# Binder edits against Sjögren's syndrome/scleroderma autoantigen 1

The target is Sjögren's syndrome/scleroderma autoantigen 1 from the TACK group, or possibly one domain of it.

Target sequence: MSELLRTGAVMLSATCPDCKVPLFKLRSGEIICPSCDRRVVFAADEQEAKRVVTEQTVISEAESVVLEKISELTKLIKESSSEESYLLAKQLLRWLSIAEKIKKIQELSGKESQ

Starting binder sequence: DDEDEDEELKIFKKIKKISKTLVKEFKKKKGSEKDIIEFLIKEVRELRKQFDIDDGSKIVEIIALFFILFIKEVKN

Here is the predicted structure of the unmutated complex.
Amino acid sequence: MSELLRTGAVMLSATCPDCKVPLFKLRSGEIICPSCDRRVVFAADEQEAKRVVTEQTVISEAESVVLEKISELTKLIKESSSEESYLLAKQLLRWLSIAEKIKKIQELSGKESQ
Amino acid sequence: DDEDEDEELKIFKKIKKISKTLVKEFKKKKGSEKDIIEFLIKEVRELRKQFDIDDGSKIVEIIALFFILFIKEVKN
Repeated sequence: MSELLRTGAVMLSATCPDCKVPLFKLRSGEIICPSCDRRVVFAADEQEAKRVVTEQTVISEAESVVLEKISELTKLIKESSSEESYLLAKQLLRWLSIAEKIKKIQELSGKESQ
Repeated sequence: DDEDEDEELKIFKKIKKISKTLVKEFKKKKGSEKDIIEFLIKEVRELRKQFDIDDGSKIVEIIALFFILFIKEVKN
């Protein structure tokens, strides 16, 4: 905490939705959660920072749901007949496509638009 | 009306060859269910670079066959 303040980081009034700790804006413009360590957020102001962090949390929650569905489908495919597997595999592809898009969004996290 | 048949056959042959190779390599690592899912997500990313997989096209059916073969073979 104190080392962050020494580097010129500014403590924000917004908190991390997951950790409930204050967010810090670095001199680079990055916004981090000191508890999550690797979260990088770029925002123009404090309200934007809160929105970006909230959006990242929602995306992470969506990823969890999608991965659970994928796991369920893979188990069903292993146990099913050839014809049932075919329909389940089509569903699996759609859920995998969603999961891939979520990971791509997460990789682009902190992207700011004008 | 027959321009797309050569492309579909080319895609099918490529997917079938890749499927056999990937199953063999994955079995060597003895991956867990989490590893299987991460592998499948990675494969979707590679396929999206070459094909439009979000529509209900014949390419989707070929990819589904690949996933069935991969999932059933990896367990063993």

Nothing here is measured experimentally; structures and binding outcomes alike are computational predictions.

## Design 1: I41L

Applied to the starting sequence, I41L is predicted to strongly disfavor binding. I41, on the binder's second helix, rests against the target's A99, E100 and K103. Leucine is just as large and hydrophobic, but it branches one carbon farther from the backbone, so the loss suggests that shape matters here. The variant cannot be placed reliably on the target, which leaves its new contacts unknown. The edit is dropped.

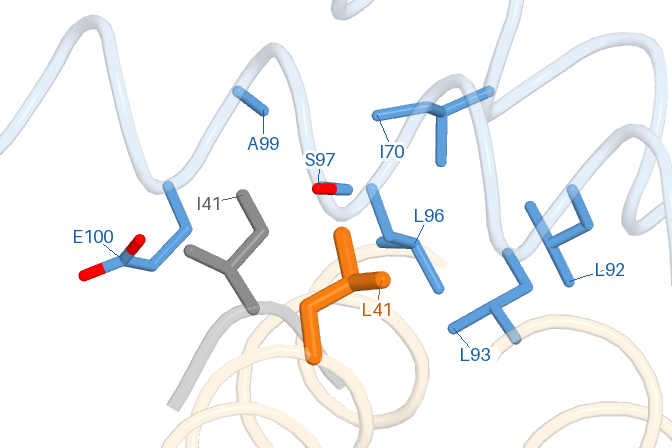
I41L overlaid on the earlier pose near target L96, A99 and E100, with the old side chain gray, the new one orange and target residues blue. These views use one predicted model apiece and draw its polar contacts as dashes; the text follows the consensus of the predictions, so the two can differ.

## Design 2: I41L, R48M and K49E

As a result of I41L, R48M and K49E, predicted affinity falls sharply. All three sit on the binder's second helix. R48 hydrogen-bonds to target S97 and forms a salt bridge with target E100, interactions that methionine cannot replace, while K49 has no lasting contact. No dependable bound structure emerges. Since I41L alone already causes a large loss, the cost of the other two edits is unknown. None is kept.

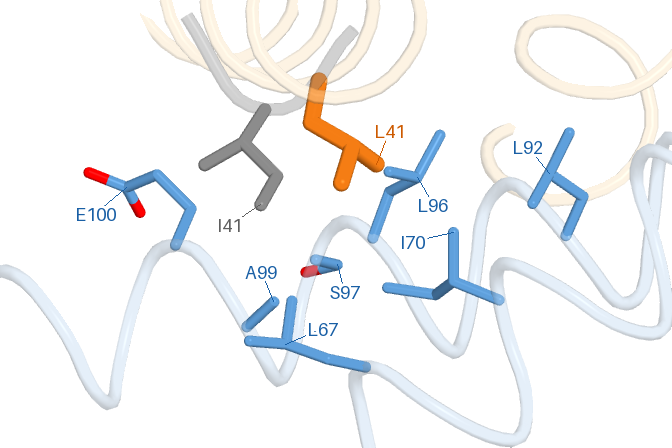
I41L, with the variant overlaid on the earlier pose, near target I70, L96, A99 and E100.

## Design 3: E43M

Judged against the starting sequence, E43M confers greatly improved predicted binding. Position 43 is on the binder's second helix, and neither glutamate nor methionine there stays in contact with the target, so the contacts do not explain the gain. One possibility is that an uncharged, helix-friendly side chain packs better within the binder and steadies its binding face. This design becomes the parent sequence, the best so far and the base for further edits.

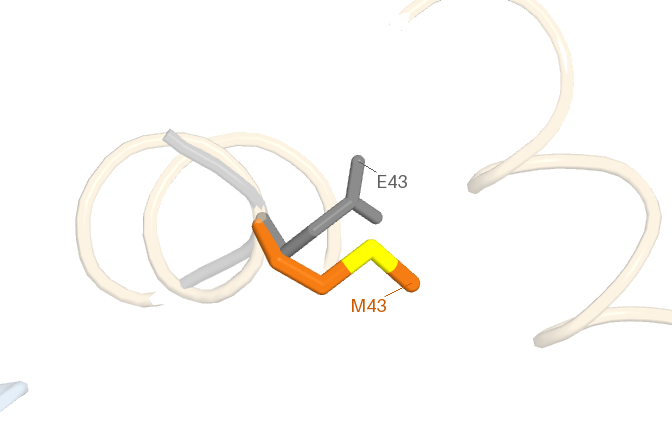
E43M on the binder, with no target residue near enough to be drawn.

## Design 4: I41L on the M43 background

With I41L, the binder is predicted to bind much more loosely than the parent sequence. Isoleucine lies against target A99 and E100, whereas leucine meets L96 and A99. Elsewhere, binder F67 picks up target L92 and binder K72 hydrogen-bonds to target S85, but these additions do not offset the loss. The shift away from E100 suggests that leucine's branching fits this stretch of target helix less well. I41 stays.

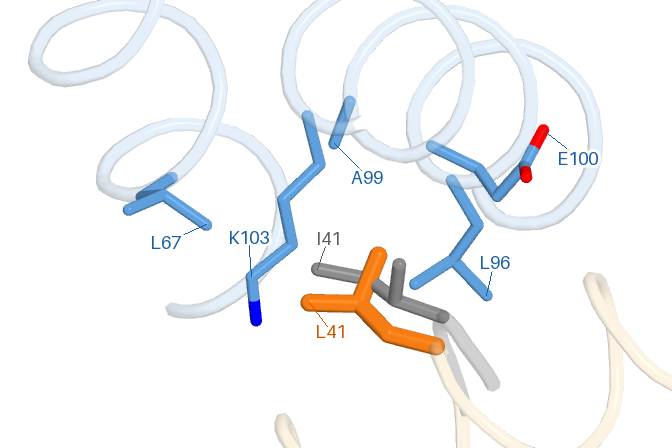
I41L beside target L96, A99, E100 and K103.

## Design 5: E33P, L65R and I71L

Applied to the parent sequence, E33P, L65R and I71L together favor binding in the prediction. On the binder's second helix, proline gives up E33's hydrogen bond to target S71 and its salt bridge to target K75. On the third helix, neither L65 nor R65 holds a contact, and L71 meets the same target residues as I71: T74, I77 and K78. A salt bridge also forms between binder D54 and target K101.

Proline is often tolerated near the start of a helix, arginine suits an exposed surface, and leucine may fit its patch better, but this comparison cannot separate the effects. All three edits join E43M in the parent sequence.

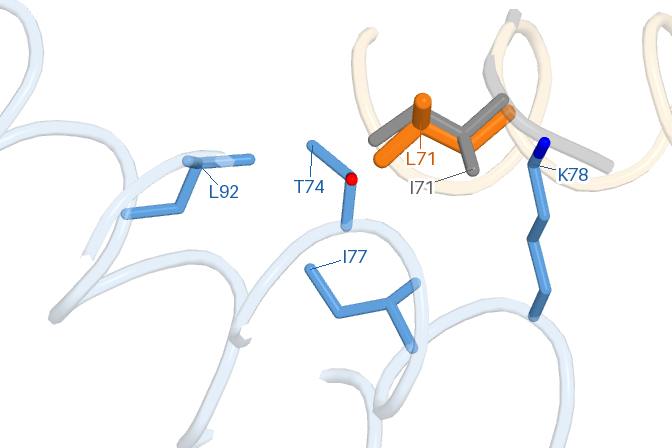
I71L beside target T74, I77, K78 and L92.

## Design 6: V60E

As a result of V60E, predicted affinity drops steeply. V60, on the binder's third helix, leans on target L93, and glutamate still reaches that residue. Placing a carboxylate against leucine probably costs hydration without supplying a charged partner. The binder's second helix also changes contacts: I41 loses target A99, V44 trades target L96 for L93, and E38 gains a salt bridge to target K103. V60 is retained.

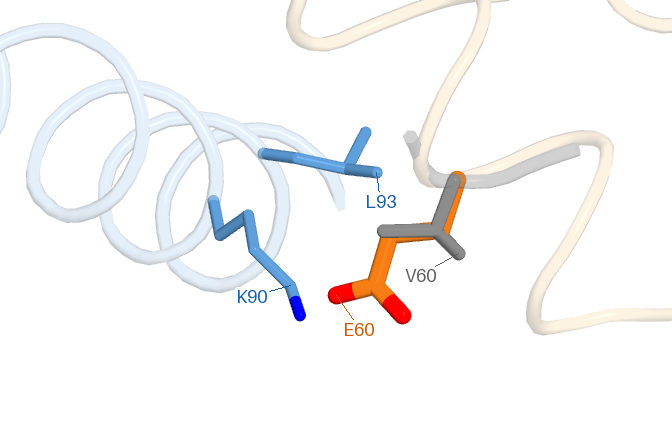
V60E beside target K90 and L93.

## Design 7: E61D

Judged against the parent sequence, E61D confers essentially no change in predicted binding. Both acids, on the binder's third helix, lie against target Y86 and hydrogen-bond to it. The shorter aspartate adds a salt bridge with target K90. That bridge may be worth little in competition with water, or aspartate's weaker helix preference may cancel it. The edit is not carried forward.

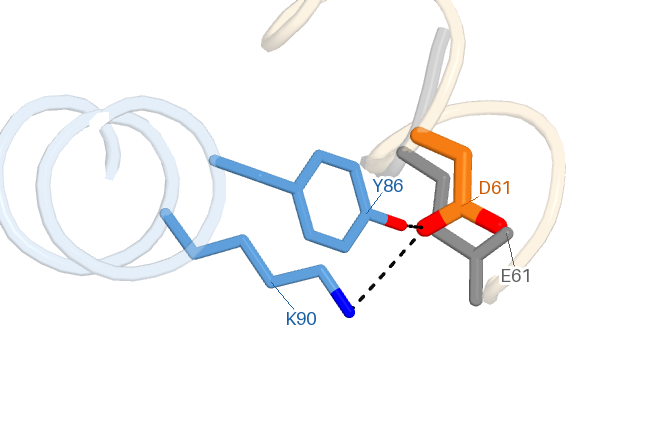
E61D beside target Y86 and K90.

## Design 8: F12Y

With F12Y, the binder is expected to bind about as well as the parent sequence. Position 12 belongs to the binder's first helix, and neither aromatic side chain engages the target consistently. Tyrosine keeps the ring and adds only a hydroxyl, so it plausibly preserves any packing within the binder. F12 stays.

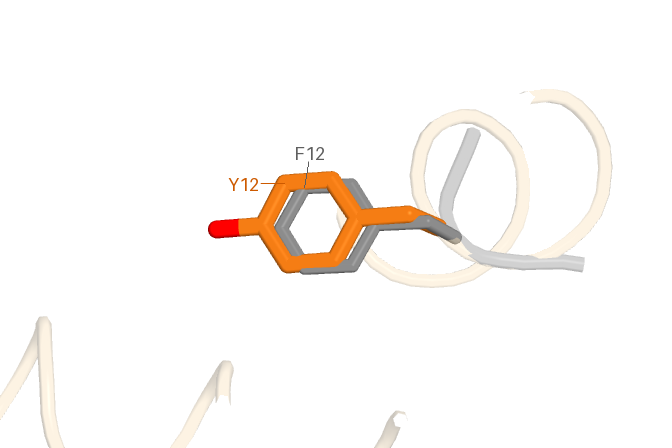
F12Y on the binder, with no target residue close enough to appear.

## Design 9: I41L, R48M and I53D

Applied to the parent sequence, I41L, R48M and I53D are predicted to heavily disfavor binding. In the parent, I41 meets target A99 and E100, R48 bonds to target S97 and E100, and the loop residue I53 only grazes target L93 and S97. The variant has no reliable binding geometry. Removing the arginine and adding a charge near a hydrophobic surface could both hurt, but I41L may be enough to account for the result. All three are discarded.

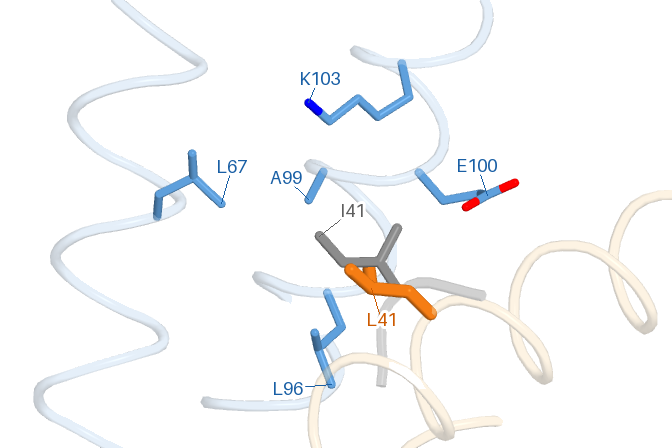
I41L with target L67, L96, A99, E100 and K103.

## Design 10: L71I

As a result of L71I, computed affinity decreases. Both side chains contact target T74, I77 and K78, and binder K72 even gains packing against target I77, so the contacts alone do not explain the loss. Leucine may fit more closely or better support the binder's third helix. This reversal isolates one edit from design 5 and suggests that I71L contributes to that gain. L71 is kept.

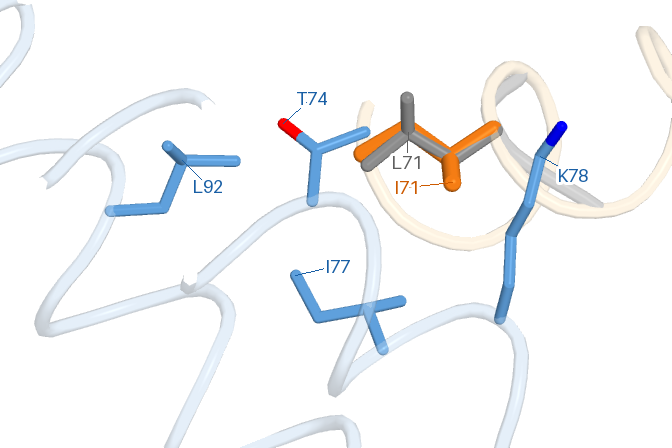
L71I beside target T74, I77, K78 and L92.

## Design 11: P33L, D52S and I68V

Judged against the parent sequence, P33L, D52S and I68V confer greatly diminished predicted binding. L33 reaches target T74 where proline has no stable contact, and loop position 52 stays off the interface. On the third helix, V68 meets target S85, Y86 and A89 as I68 does, but with one carbon fewer. Binder D54 loses its salt bridge to target K101, and binder E61 its hydrogen bond to target Y86. Looser packing at 68 or a disturbed loop could be responsible, though neither is isolated. The parent sequence stands.

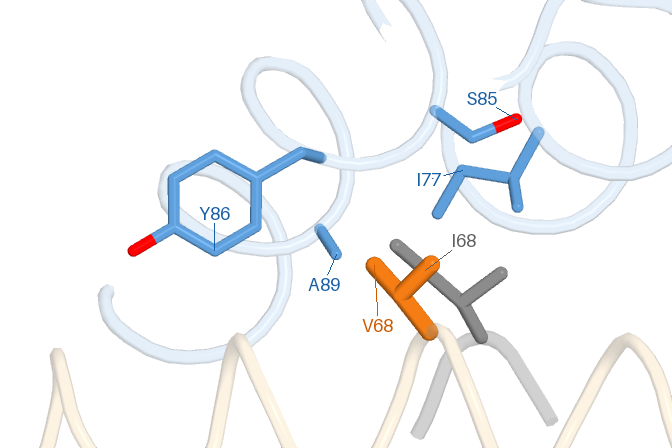
I68V beside target I77, S85, Y86 and A89.

## Design 12: I41H, V44Q and F67D

With I41H, V44Q and F67D, the binder is predicted to bind far more weakly than the parent sequence. The original residues form a hydrophobic surface across two binder helices: I41 covers target A99 and E100, V44 covers target L96 and E100, and F67 covers target L93 and L96. The variant yields no trustworthy complex. Polar replacements probably disrupt this surface, although the share due to each edit is unknown. None is adopted.

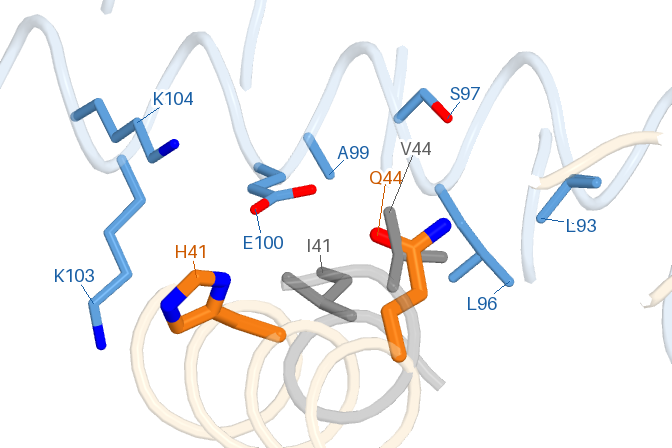
I41H and V44Q near target L93, L96, A99, E100 and K103.

## Design 13: I41L, E61D and L71I

Applied to the parent sequence, I41L, E61D and L71I strongly disfavor modelled binding. L41 leaves target A99 and E100 for L96. D61 keeps target Y86 and adds the salt bridge to target K90, while I71 retains leucine's partners. The result agrees with the single edits, where I41L is very costly, L71I is costly and E61D is neutral. The parent sequence is unchanged.

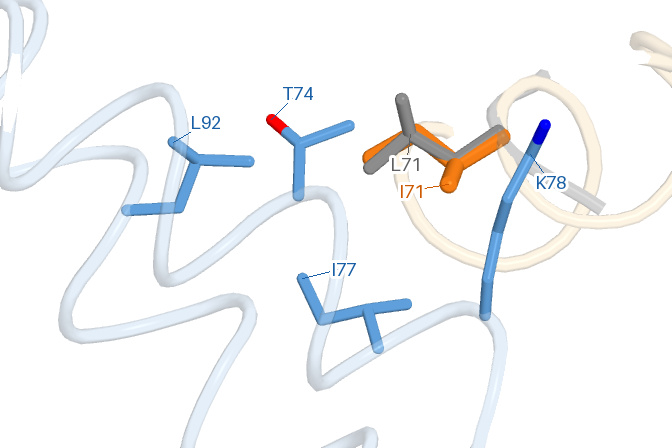
L71I in the combined variant, near target T74, I77, K78 and L92.

## Design 14: P33L

After P33L, predicted affinity holds. Leucine touches target S71 and T74, which proline does not, and binder K72 gains a hydrogen bond to the backbone of target I77. These contacts at the edge of the interface appear to add little. The result also points to D52S, I68V or the combination of edits, rather than P33L alone, as the source of the loss in design 11. P33 stays.

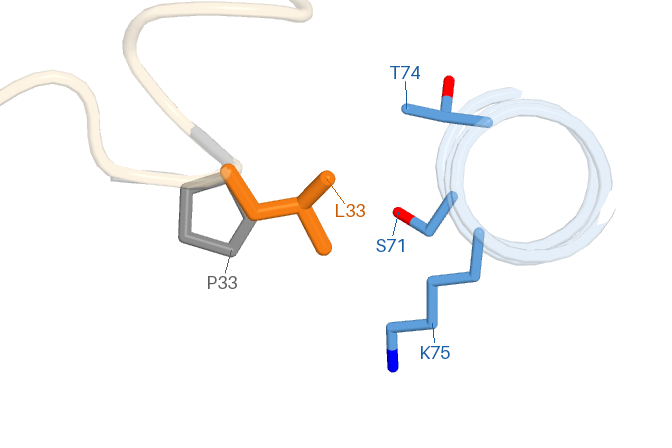
P33L beside target S71, T74 and K75.

## Design 15: L40E

Judged against the parent sequence, L40E confers no appreciable change in predicted binding. On the binder's second helix, glutamate preserves leucine's contact with target L96 and adds a hydrogen bond to target T74. Binder K72 again bonds to the backbone of target I77. Unlike the glutamate at position 60, this one finds a polar partner, which may repay the cost of bringing a charge into the interface. The edit is not kept.

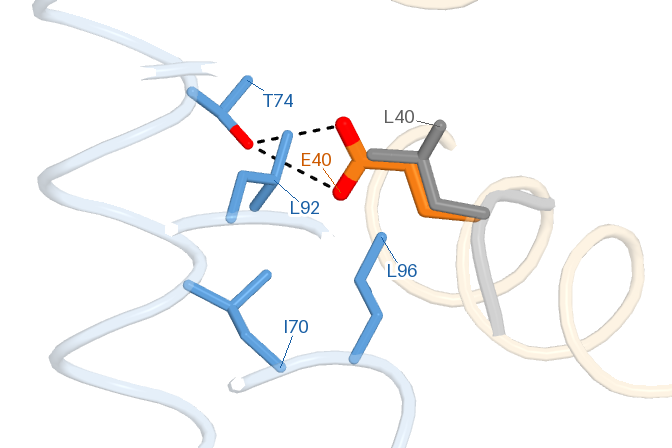
L40E among target I70, T74, L92 and L96.

## Design 16: L71Q

With L71Q, the binder is expected to bind much less tightly than the parent sequence. L71 sits against target T74, I77 and K78, while the glutamine variant cannot be positioned with confidence. An amide is probably a poor match for the nonpolar parts of those side chains. Among the residues tried at binder position 71, leucine leads, isoleucine trails it and glutamine trails it by far, suggesting that both hydrophobicity and shape count. L71 remains.

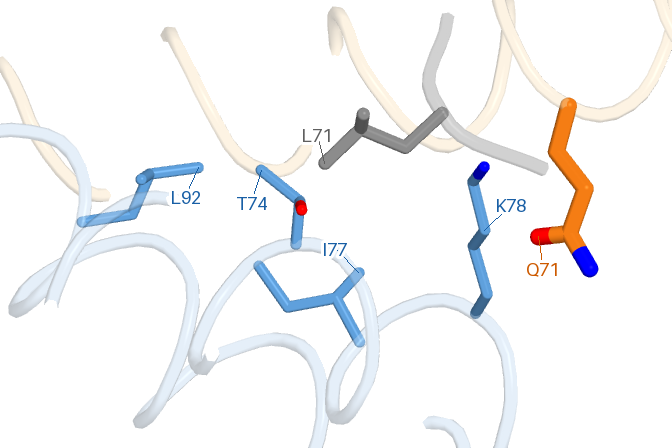
L71Q overlaid on the earlier pose near target T74, I77, K78 and L92.

## Final design: E33P, E43M, L65R and I71L

The best overall is design 5, which has a confidently modelled interface and is predicted to bind far better than the starting sequence.

Final binder sequence: DDEDEDEELKIFKKIKKISKTLVKEFKKKKGSPKDIIEFLIKMVRELRKQFDIDDGSKIVEIIARFFILFLKEVKN

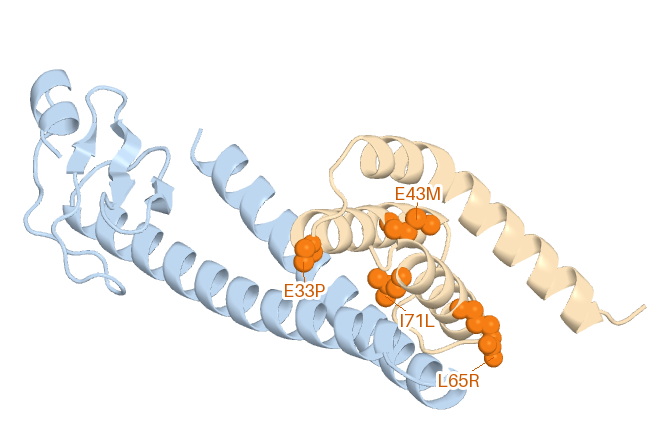
The whole final complex, with the target pale blue, the binder pale orange and side chains that differ from the start as orange spheres.

## What this target wants from a binder

The predictions favor a hydrophobic face built from the binder's second and third helices. Single edits support isoleucine at 41 against target A99 and E100, valine over glutamate at 60 against target L93, and leucine at 71 against target T74, I77 and K78. Binder V44, F67 and I68 also look worth preserving, though they change only in combined designs. Binder I37, I63 and A64 add packing but are untested.

Around this face, the modelled binder pairs R45 with target E100 and E107, R48 with target S97 and E100, and D54 with target K101. Either acid serves at binder position 61 opposite target Y86. Binder position 40 accepts leucine or glutamate, and 33 accepts proline or leucine. Away from the interface, the predictions strongly favor methionine over glutamate at binder position 43.

They argue against leucine at 41, glutamate at 60, isoleucine or glutamine at 71, and making the central hydrophobic surface polar. An added salt bridge or edge contact does not by itself improve predicted binding, whereas exchanging one hydrophobic isomer for another can change it greatly.